Designing a nanobody against a regulator of nucleoside diphosphate kinase

The target is a regulator of nucleoside diphosphate kinase from Cyclobacteriaceae, or possibly one domain of it. The site combines a helical stretch with nearby strands and loops. All structures and binding outcomes here come from computation, and none has been measured.

Target sequence: MQEPIMVTTSIYDFIKDRIRRKRVTPAEEQLLTAELQTAKQVVSRELPENVVKVGSRVSIKDHTLGIEKEYHFVGMGKSKPSKGRYAIDSSIALATLGRKEGNVIDWTFDDSMRKIEILSVKNTV

Starting nanobody: QVQLAESGGGLVQPGGSLRLSCSASGGTSGLYIMGWYRQAPGKQRELVASIFWRSSGRTNYADSVKGRFTISRDNVEKRVYLEMNNLKPEDTAVYYCNALVNGKTYWGQGTQVTVSS

In silico complex, binder last:
Amino acid sequence: MQEPIMVTTSIYDFIKDRIRRKRVTPAEEQLLTAELQTAKQVVSRELPENVVKVGSRVSIKDHTLGIEKEYHFVGMGKSKPSKGRYAIDSSIALATLGRKEGNVIDWTFDDSMRKIEILSVKNTV
Amino acid sequence: QVQLAESGGGLVQPGGSLRLSCSASGGTSGLYIMGWYRQAPGKQRELVASIFWRSSGRTNYADSVKGRFTISRDNVEKRVYLEMNNLKPEDTAVYYCNALVNGKTYWGQGTQVTVSS
Repeated sequence: MQEPIMVTTSIYDFIKDRIRRKRVTPAEEQLLTAELQTAKQVVSRELPENVVKVGSRVSIKDHTLGIEKEYHFVGMGKSKPSKGRYAIDSSIALATLGRKEGNVIDWTFDDSMRKIEILSVKNTV
Repeated sequence: QVQLAESGGGLVQPGGSLRLSCSASGGTSGLYIMGWYRQAPGKQRELVASIFWRSSGRTNYADSVKGRFTISRDNVEKRVYLEMNNLKPEDTAVYYCNALVNGKTYWGQGTQVTVSS
């Protein structure tokens, strides 16, 4: 059982809208719908520093594939993967937004279940 | 290959009840979520209810069915149920069993539920 995500109402509504518009895979829909049912909605200033949010620089270990990668989560339309920037509608962002540093989760990618871990979250400079 | 077999659909009067059943077989060791979707004529398929297969079996419901529908499971038989009470004409749809197994979604063939007005 995965811990509830903690997100702002705007991110909550964003994810709900992606589901409604069928802009996620059926597997993602099932997982995200479940996450939204237990999600903690907060105002932006109440998000802890160790929670993944828009703007976060996040180190993620994929235990299933044995790889570790850094992501800079950015807003819609600002994706530039060649520079490590991933928009909030990317599969990895949908999997990790609202989760705490140290969380280990099971998530679906490319029709397979992967175990991923949030190693570190950096939210400020 | 995962196979899903649904049963229990039918014709019922408004205010009536039905119980849907679905069994999963073939390659189910990675079963993560089972649930029910429905599709009414001219509408997109929508999630009705789901239940986690691991841990305590946490459930989720669409707002439109909360308090009227109950999802439950039999872990031994790999079976999920949807008890539908106080049925309304807008519940008329083909109901599809659905399962998330090892990150992939599988679907049943669907069972018709008709609530006549």

The target's helical stretch presents Pro26, Ala27, Gln30, Leu31, Ala34 and Gln37, while its strands contribute Asp106, Thr108 and Met113. Numbering is sequential along each chain, without an antibody scheme. Mutations are always in the binder, and each candidate is compared with the reference, the best design so far.

1. Y32H in CDR1, R58N in CDR2, and A99E and N102P in CDR3 are together predicted to bind far worse. In the reference, binder Tyr32 rests against target Leu31, Asp106 and Met113, and binder Asn102 pairs backbone to backbone with Met113. Proline lacks an amide hydrogen and may disrupt that pairing, but the candidate cannot be placed reliably and no mutation can be singled out.

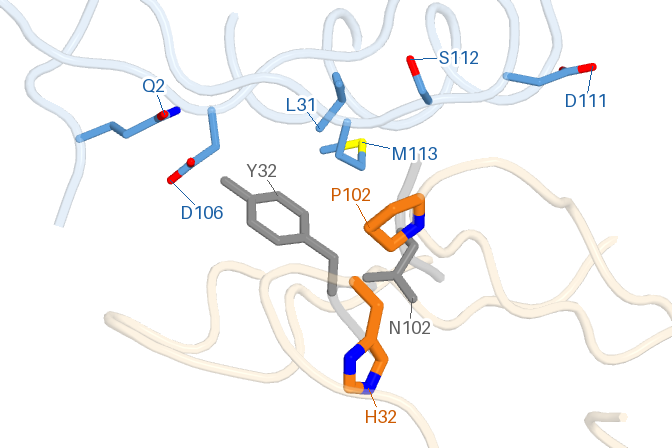
Y32H and N102P, with old side chains gray, new ones orange, and target residues including Leu31, Asp106 and Met113 blue. These views use one predicted model apiece and draw its polar contacts as dashes; the text counts only contacts that most of the models share.

2. R58T in CDR2 leaves computed binding about the same, and the reference stays. Arginine hydrogen-bonds to target Thr38, whereas the shorter threonine makes no lasting contact. That bond appears to contribute little in this background.

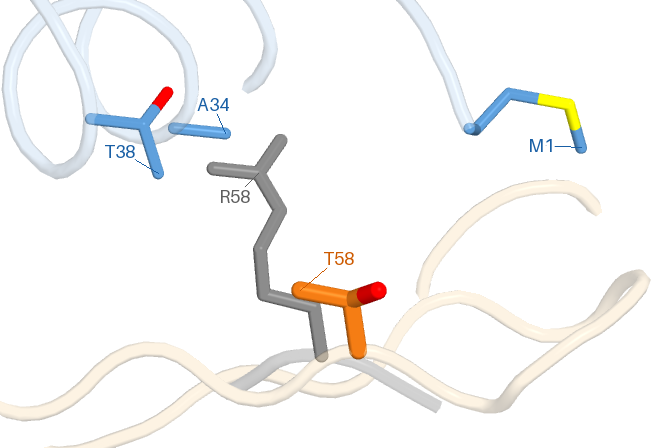
R58T beside target Met1, Ala34 and Thr38.

3. T105I in CDR3 is predicted to bind better and becomes the reference. Threonine touches target Pro26 and hydrogen-bonds to Gln30 and the Ala27 backbone. Isoleucine gives up those bonds and lies against Pro26 and Ala27, while binder Arg58 loses its bond to target Thr38. Covering this small nonpolar patch seems worth more than the polar contacts.

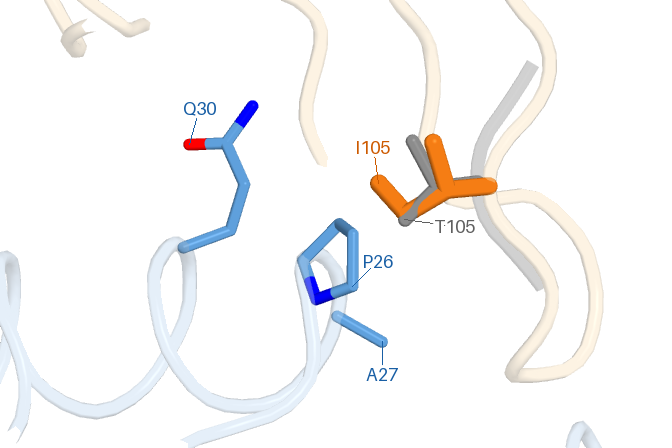
T105I beside target Pro26, Ala27 and Gln30.

4. With L100I in CDR3, computed binding goes down sharply. Leucine contacts target Ala27, Leu31 and Met113; isoleucine keeps the first two but exchanges Met113 for Gln30. Branching closer to the backbone may stop the side chain from spanning helix and strand.

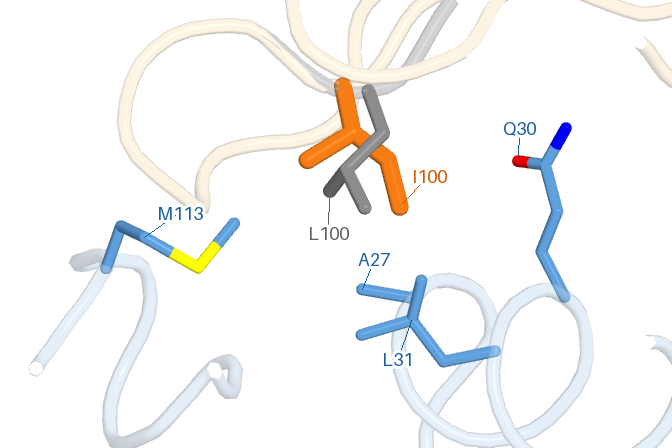
L100I among target Ala27, Gln30, Leu31 and Met113.

5. L100M has a positive predicted effect and is carried forward. Methionine keeps leucine's contacts with target Ala27, Leu31 and Met113 and adds Thr108. A longer, flexible, unbranched side chain probably fits the space between helix and strand more fully.

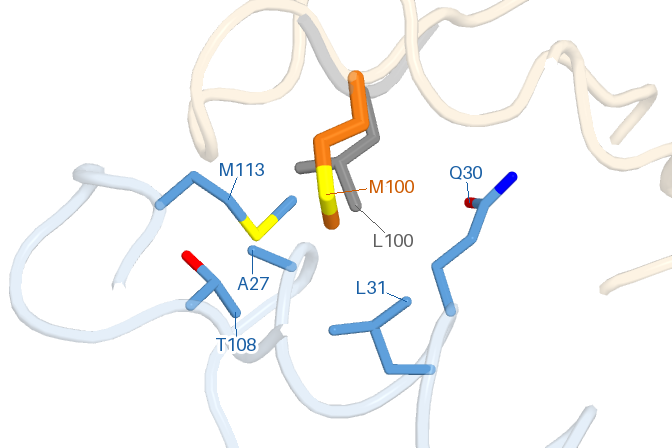
L100M among target Ala27, Leu31, Thr108 and Met113.

6. G103Q in CDR3 is predicted to bind far worse. The glycine backbone hydrogen-bonds to target Thr108, and with glutamine no dependable binding arrangement emerges. There may be no room for a side chain, or the loop may need backbone angles that favor glycine.

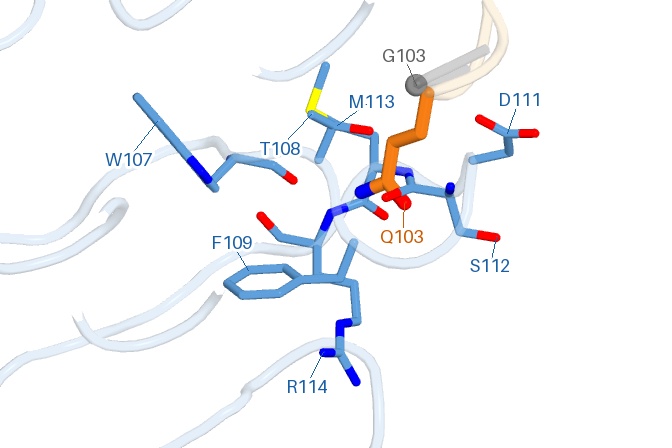
G103Q laid onto the reference pose, near target Thr108, Asp111 and Met113.

7. For I105S in CDR3, the predicted effect is strongly negative. Isoleucine in this reference contacts target Pro26, Ala27 and Gln30, which serine only grazes, and binder Met100 also loses target Thr108. As with candidate 3, the patch appears to reward nonpolar bulk.

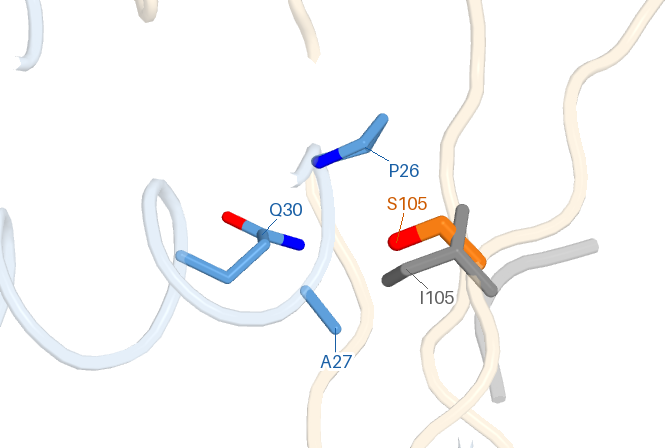
I105S beside target Pro26, Ala27 and Gln30.

8. I33S in CDR1 sends computed binding far down. Packing against target Gln30 gives way to a hydrogen bond with it. Meanwhile, binder Tyr37 loses its own bond to Gln30, and binder Met100 loses target Thr108. The new bond apparently cannot make up for these losses.

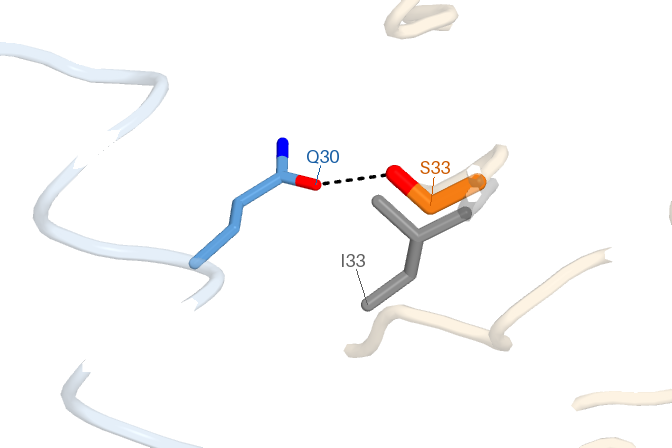
I33S beside target Gln30.

9. N98Y in CDR3 is predicted to bind much worse. Asparagine hydrogen-bonds to target Gln30, while the tyrosine candidate has no trustworthy pose. A large ring plausibly crowds a spot suited to a compact amide.

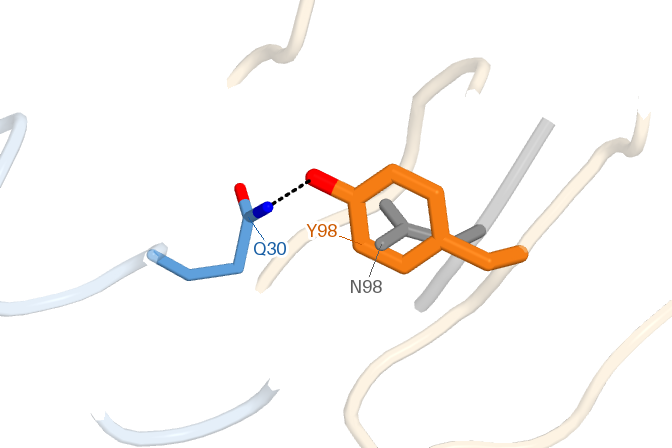
N98Y beside target Gln30.

10. R58T, now made in the updated reference, has a negative predicted effect. Here arginine hydrogen-bonds to the backbone of target Ala34 and leans on Thr38, while threonine again holds no stable contact. Elsewhere, binder Tyr37 shifts from target Gln30 to Glu29, and binder Met100 and Ile105 lose target Thr108 and Gln30, respectively. The contrast with candidate 2 suggests that a mutation's cost depends on its background.

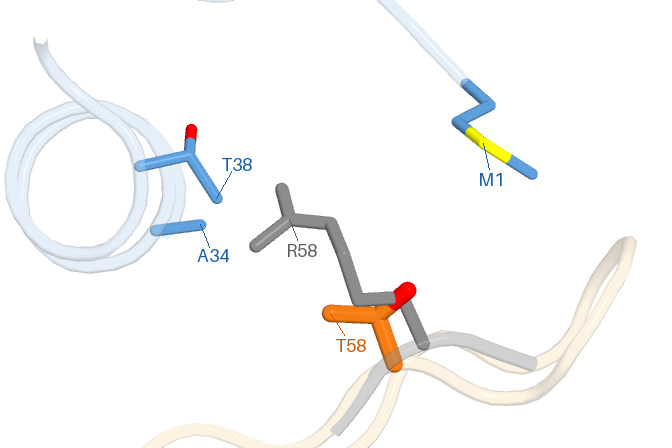
R58T with target Met1, Ala34 and Thr38.

11. Combining S50T and T59L in CDR2 with G103N and K104S in CDR3 lowers computed binding greatly. In the reference, binder Ser50 and Thr59 hardly engage the target, whereas Gly103 bonds to target Thr108 and Lys104 lies against target Asp111. The candidate's placement is uncertain. Losing glycine is a plausible cause, given candidate 6, but it is not isolated here.

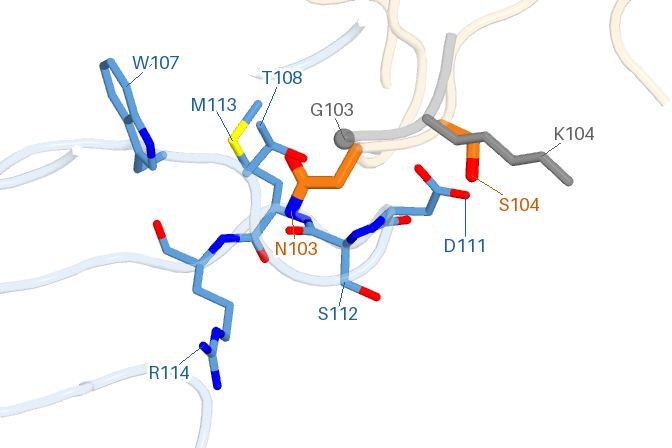
G103N and K104S laid onto the reference pose, near target Thr108, Asp111 and Met113.

12. I33T and G35H in CDR1, T59I in CDR2 and N102K in CDR3 are jointly predicted to bind far worse. Binder Ile33 and Gly35 sit by target Gln30, and binder Asn102 pairs with the backbone of target Met113. Lost packing or crowding around Gln30 could contribute, but without a reliable complex the contacts cannot settle the cause.

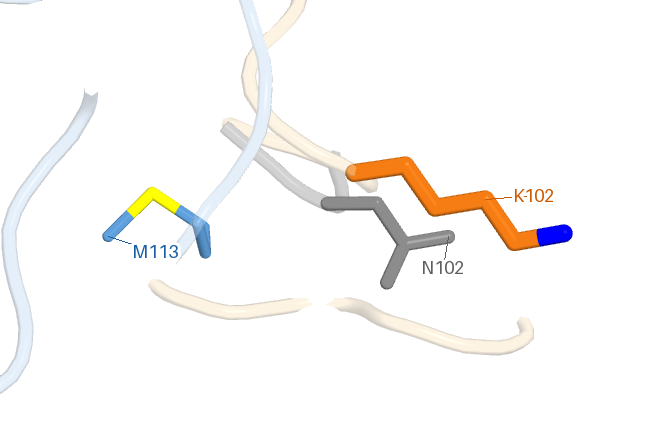
N102K beside target Met113.

13. With Y32W in CDR1, computed binding goes down. Tryptophan retains tyrosine's contacts with target Leu31, Asp106 and Met113 and adds target Trp107. However, binder Tyr37 trades its bond to target Gln30 for packing on Glu29, and binder Met100 loses target Thr108. The larger ring may unsettle the surrounding fit.

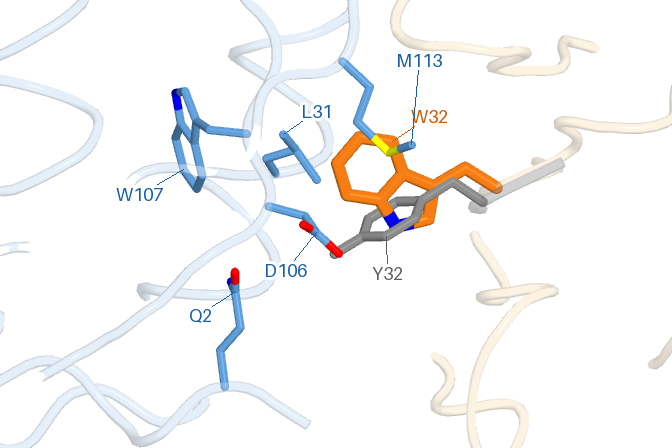
Y32W among target Leu31, Asp106, Trp107 and Met113.

14. The predicted effect of I33F in CDR1 is negative. Phenylalanine keeps the contact with target Gln30 and also reaches Leu31. Binder Tyr37 moves its hydrogen bond from target Gln30 to Glu29, binder Tyr61 loses its backbone bond to target Gln37, and binder Met100 loses target Ala27. Taken with serine's result, this suggests a preference for a medium-sized aliphatic residue.

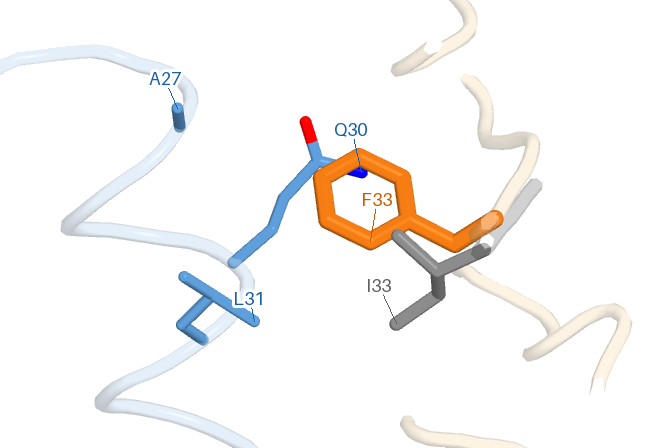
I33F beside target Ala27, Gln30 and Leu31.

15. I33L and G35S in CDR1, with S50I and R58Q in CDR2, are predicted to bind better, and all four enter the reference. Leu33 preserves packing on target Gln30. Where Gly35 and Ser50 only brushed that residue, Ser35 hydrogen-bonds to it and Ile50 presses against it and target Thr33. Gln58 bonds to target Gln37, replacing arginine's contacts with Ala34 and Thr38. In the binder framework, Tyr37 switches its bond from target Gln30 to Glu29 and Leu47 gains contact with both, while Asn60 and Tyr61 lose target Ala34 and Gln37, respectively. A closer fit around Gln30 may explain the gain, though no single mutation can take the credit.

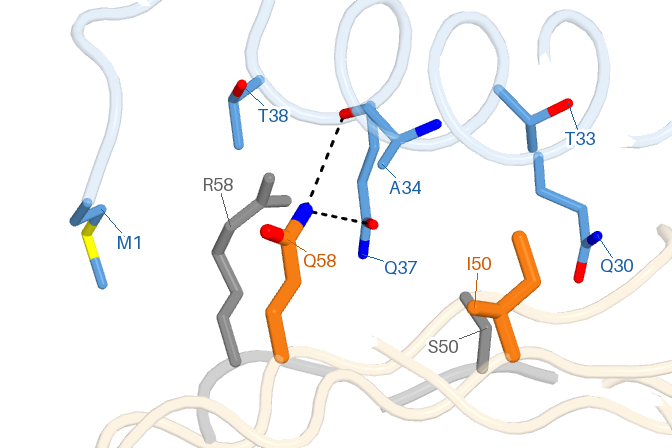
R58Q and S50I with target Gln30, Thr33, Ala34, Gln37 and Thr38.

16. R54F and T59I in CDR2, with N102K and G103K in CDR3, have a strongly negative predicted effect. In the reference, binder Arg54 only skims target Met1 and Gln2, but binder Thr59, Asn102 and Gly103 make backbone hydrogen bonds to target Gln37, Met113 and Thr108, respectively. No convincing pose is found. Replacing glycine is again a suspect, although the other mutations may contribute.

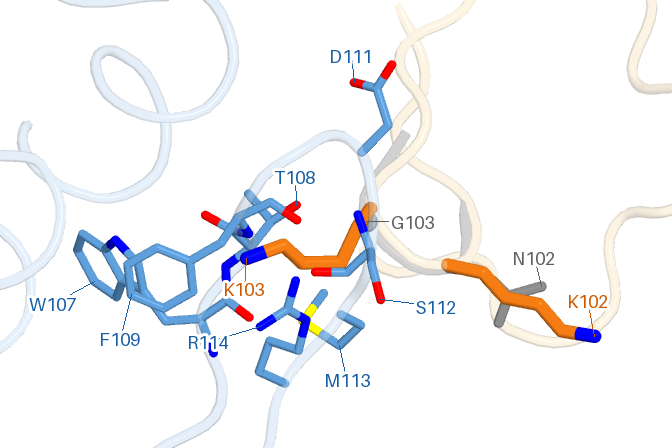
G103K and N102K laid onto the reference pose, near target Thr108, Asp111 and Met113.

The best design overall is candidate 15. It carries I33L, G35S, S50I, R58Q, L100M and T105I and is predicted to bind far better than the starting nanobody.

Final sequence: QVQLAESGGGLVQPGGSLRLSCSASGGTSGLYLMSWYRQAPGKQRELVAIIFWRSSGQTNYADSVKGRFTISRDNVEKRVYLEMNNLKPEDTAVYYCNAMVNGKIYWGQGTQVTVSS

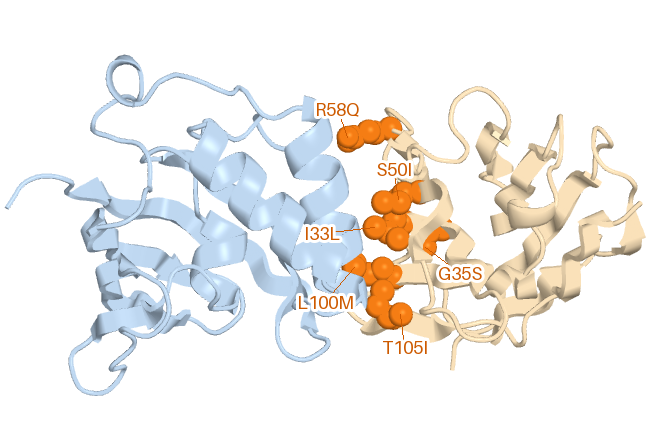
The final complex, with the target pale blue, the binder pale orange, and side chains that differ from the start as orange spheres.

Along the target's helix, the predictions favor surrounding Gln30 with compact hydrogen-bonding residues, binder Ser35 and Asn98, and aliphatic ones, binder Leu33 and Ile50. Binder Tyr37 and Leu47 cover target Glu29, while binder Gln58, Thr59 and Asn60 hydrogen-bond to target Gln37. The final choices at binder positions 33, 35, 50 and 58 are supported only as a set.

In CDR3, the predictions favor nonpolar isoleucine at 105, against target Ala27, and flexible methionine at 100, reaching from helix to strand. They also favor keeping binder Tyr32 in CDR1, along with the backbone bonds from binder Asn102 and Gly103 to target Met113 and Thr108. They argue against replacing Gly103 and against putting serine at binder position 33 or 105, isoleucine at 100, or larger aromatic residues at 32, 33 or 98. Threonine at 58 is at best neutral for predicted binding.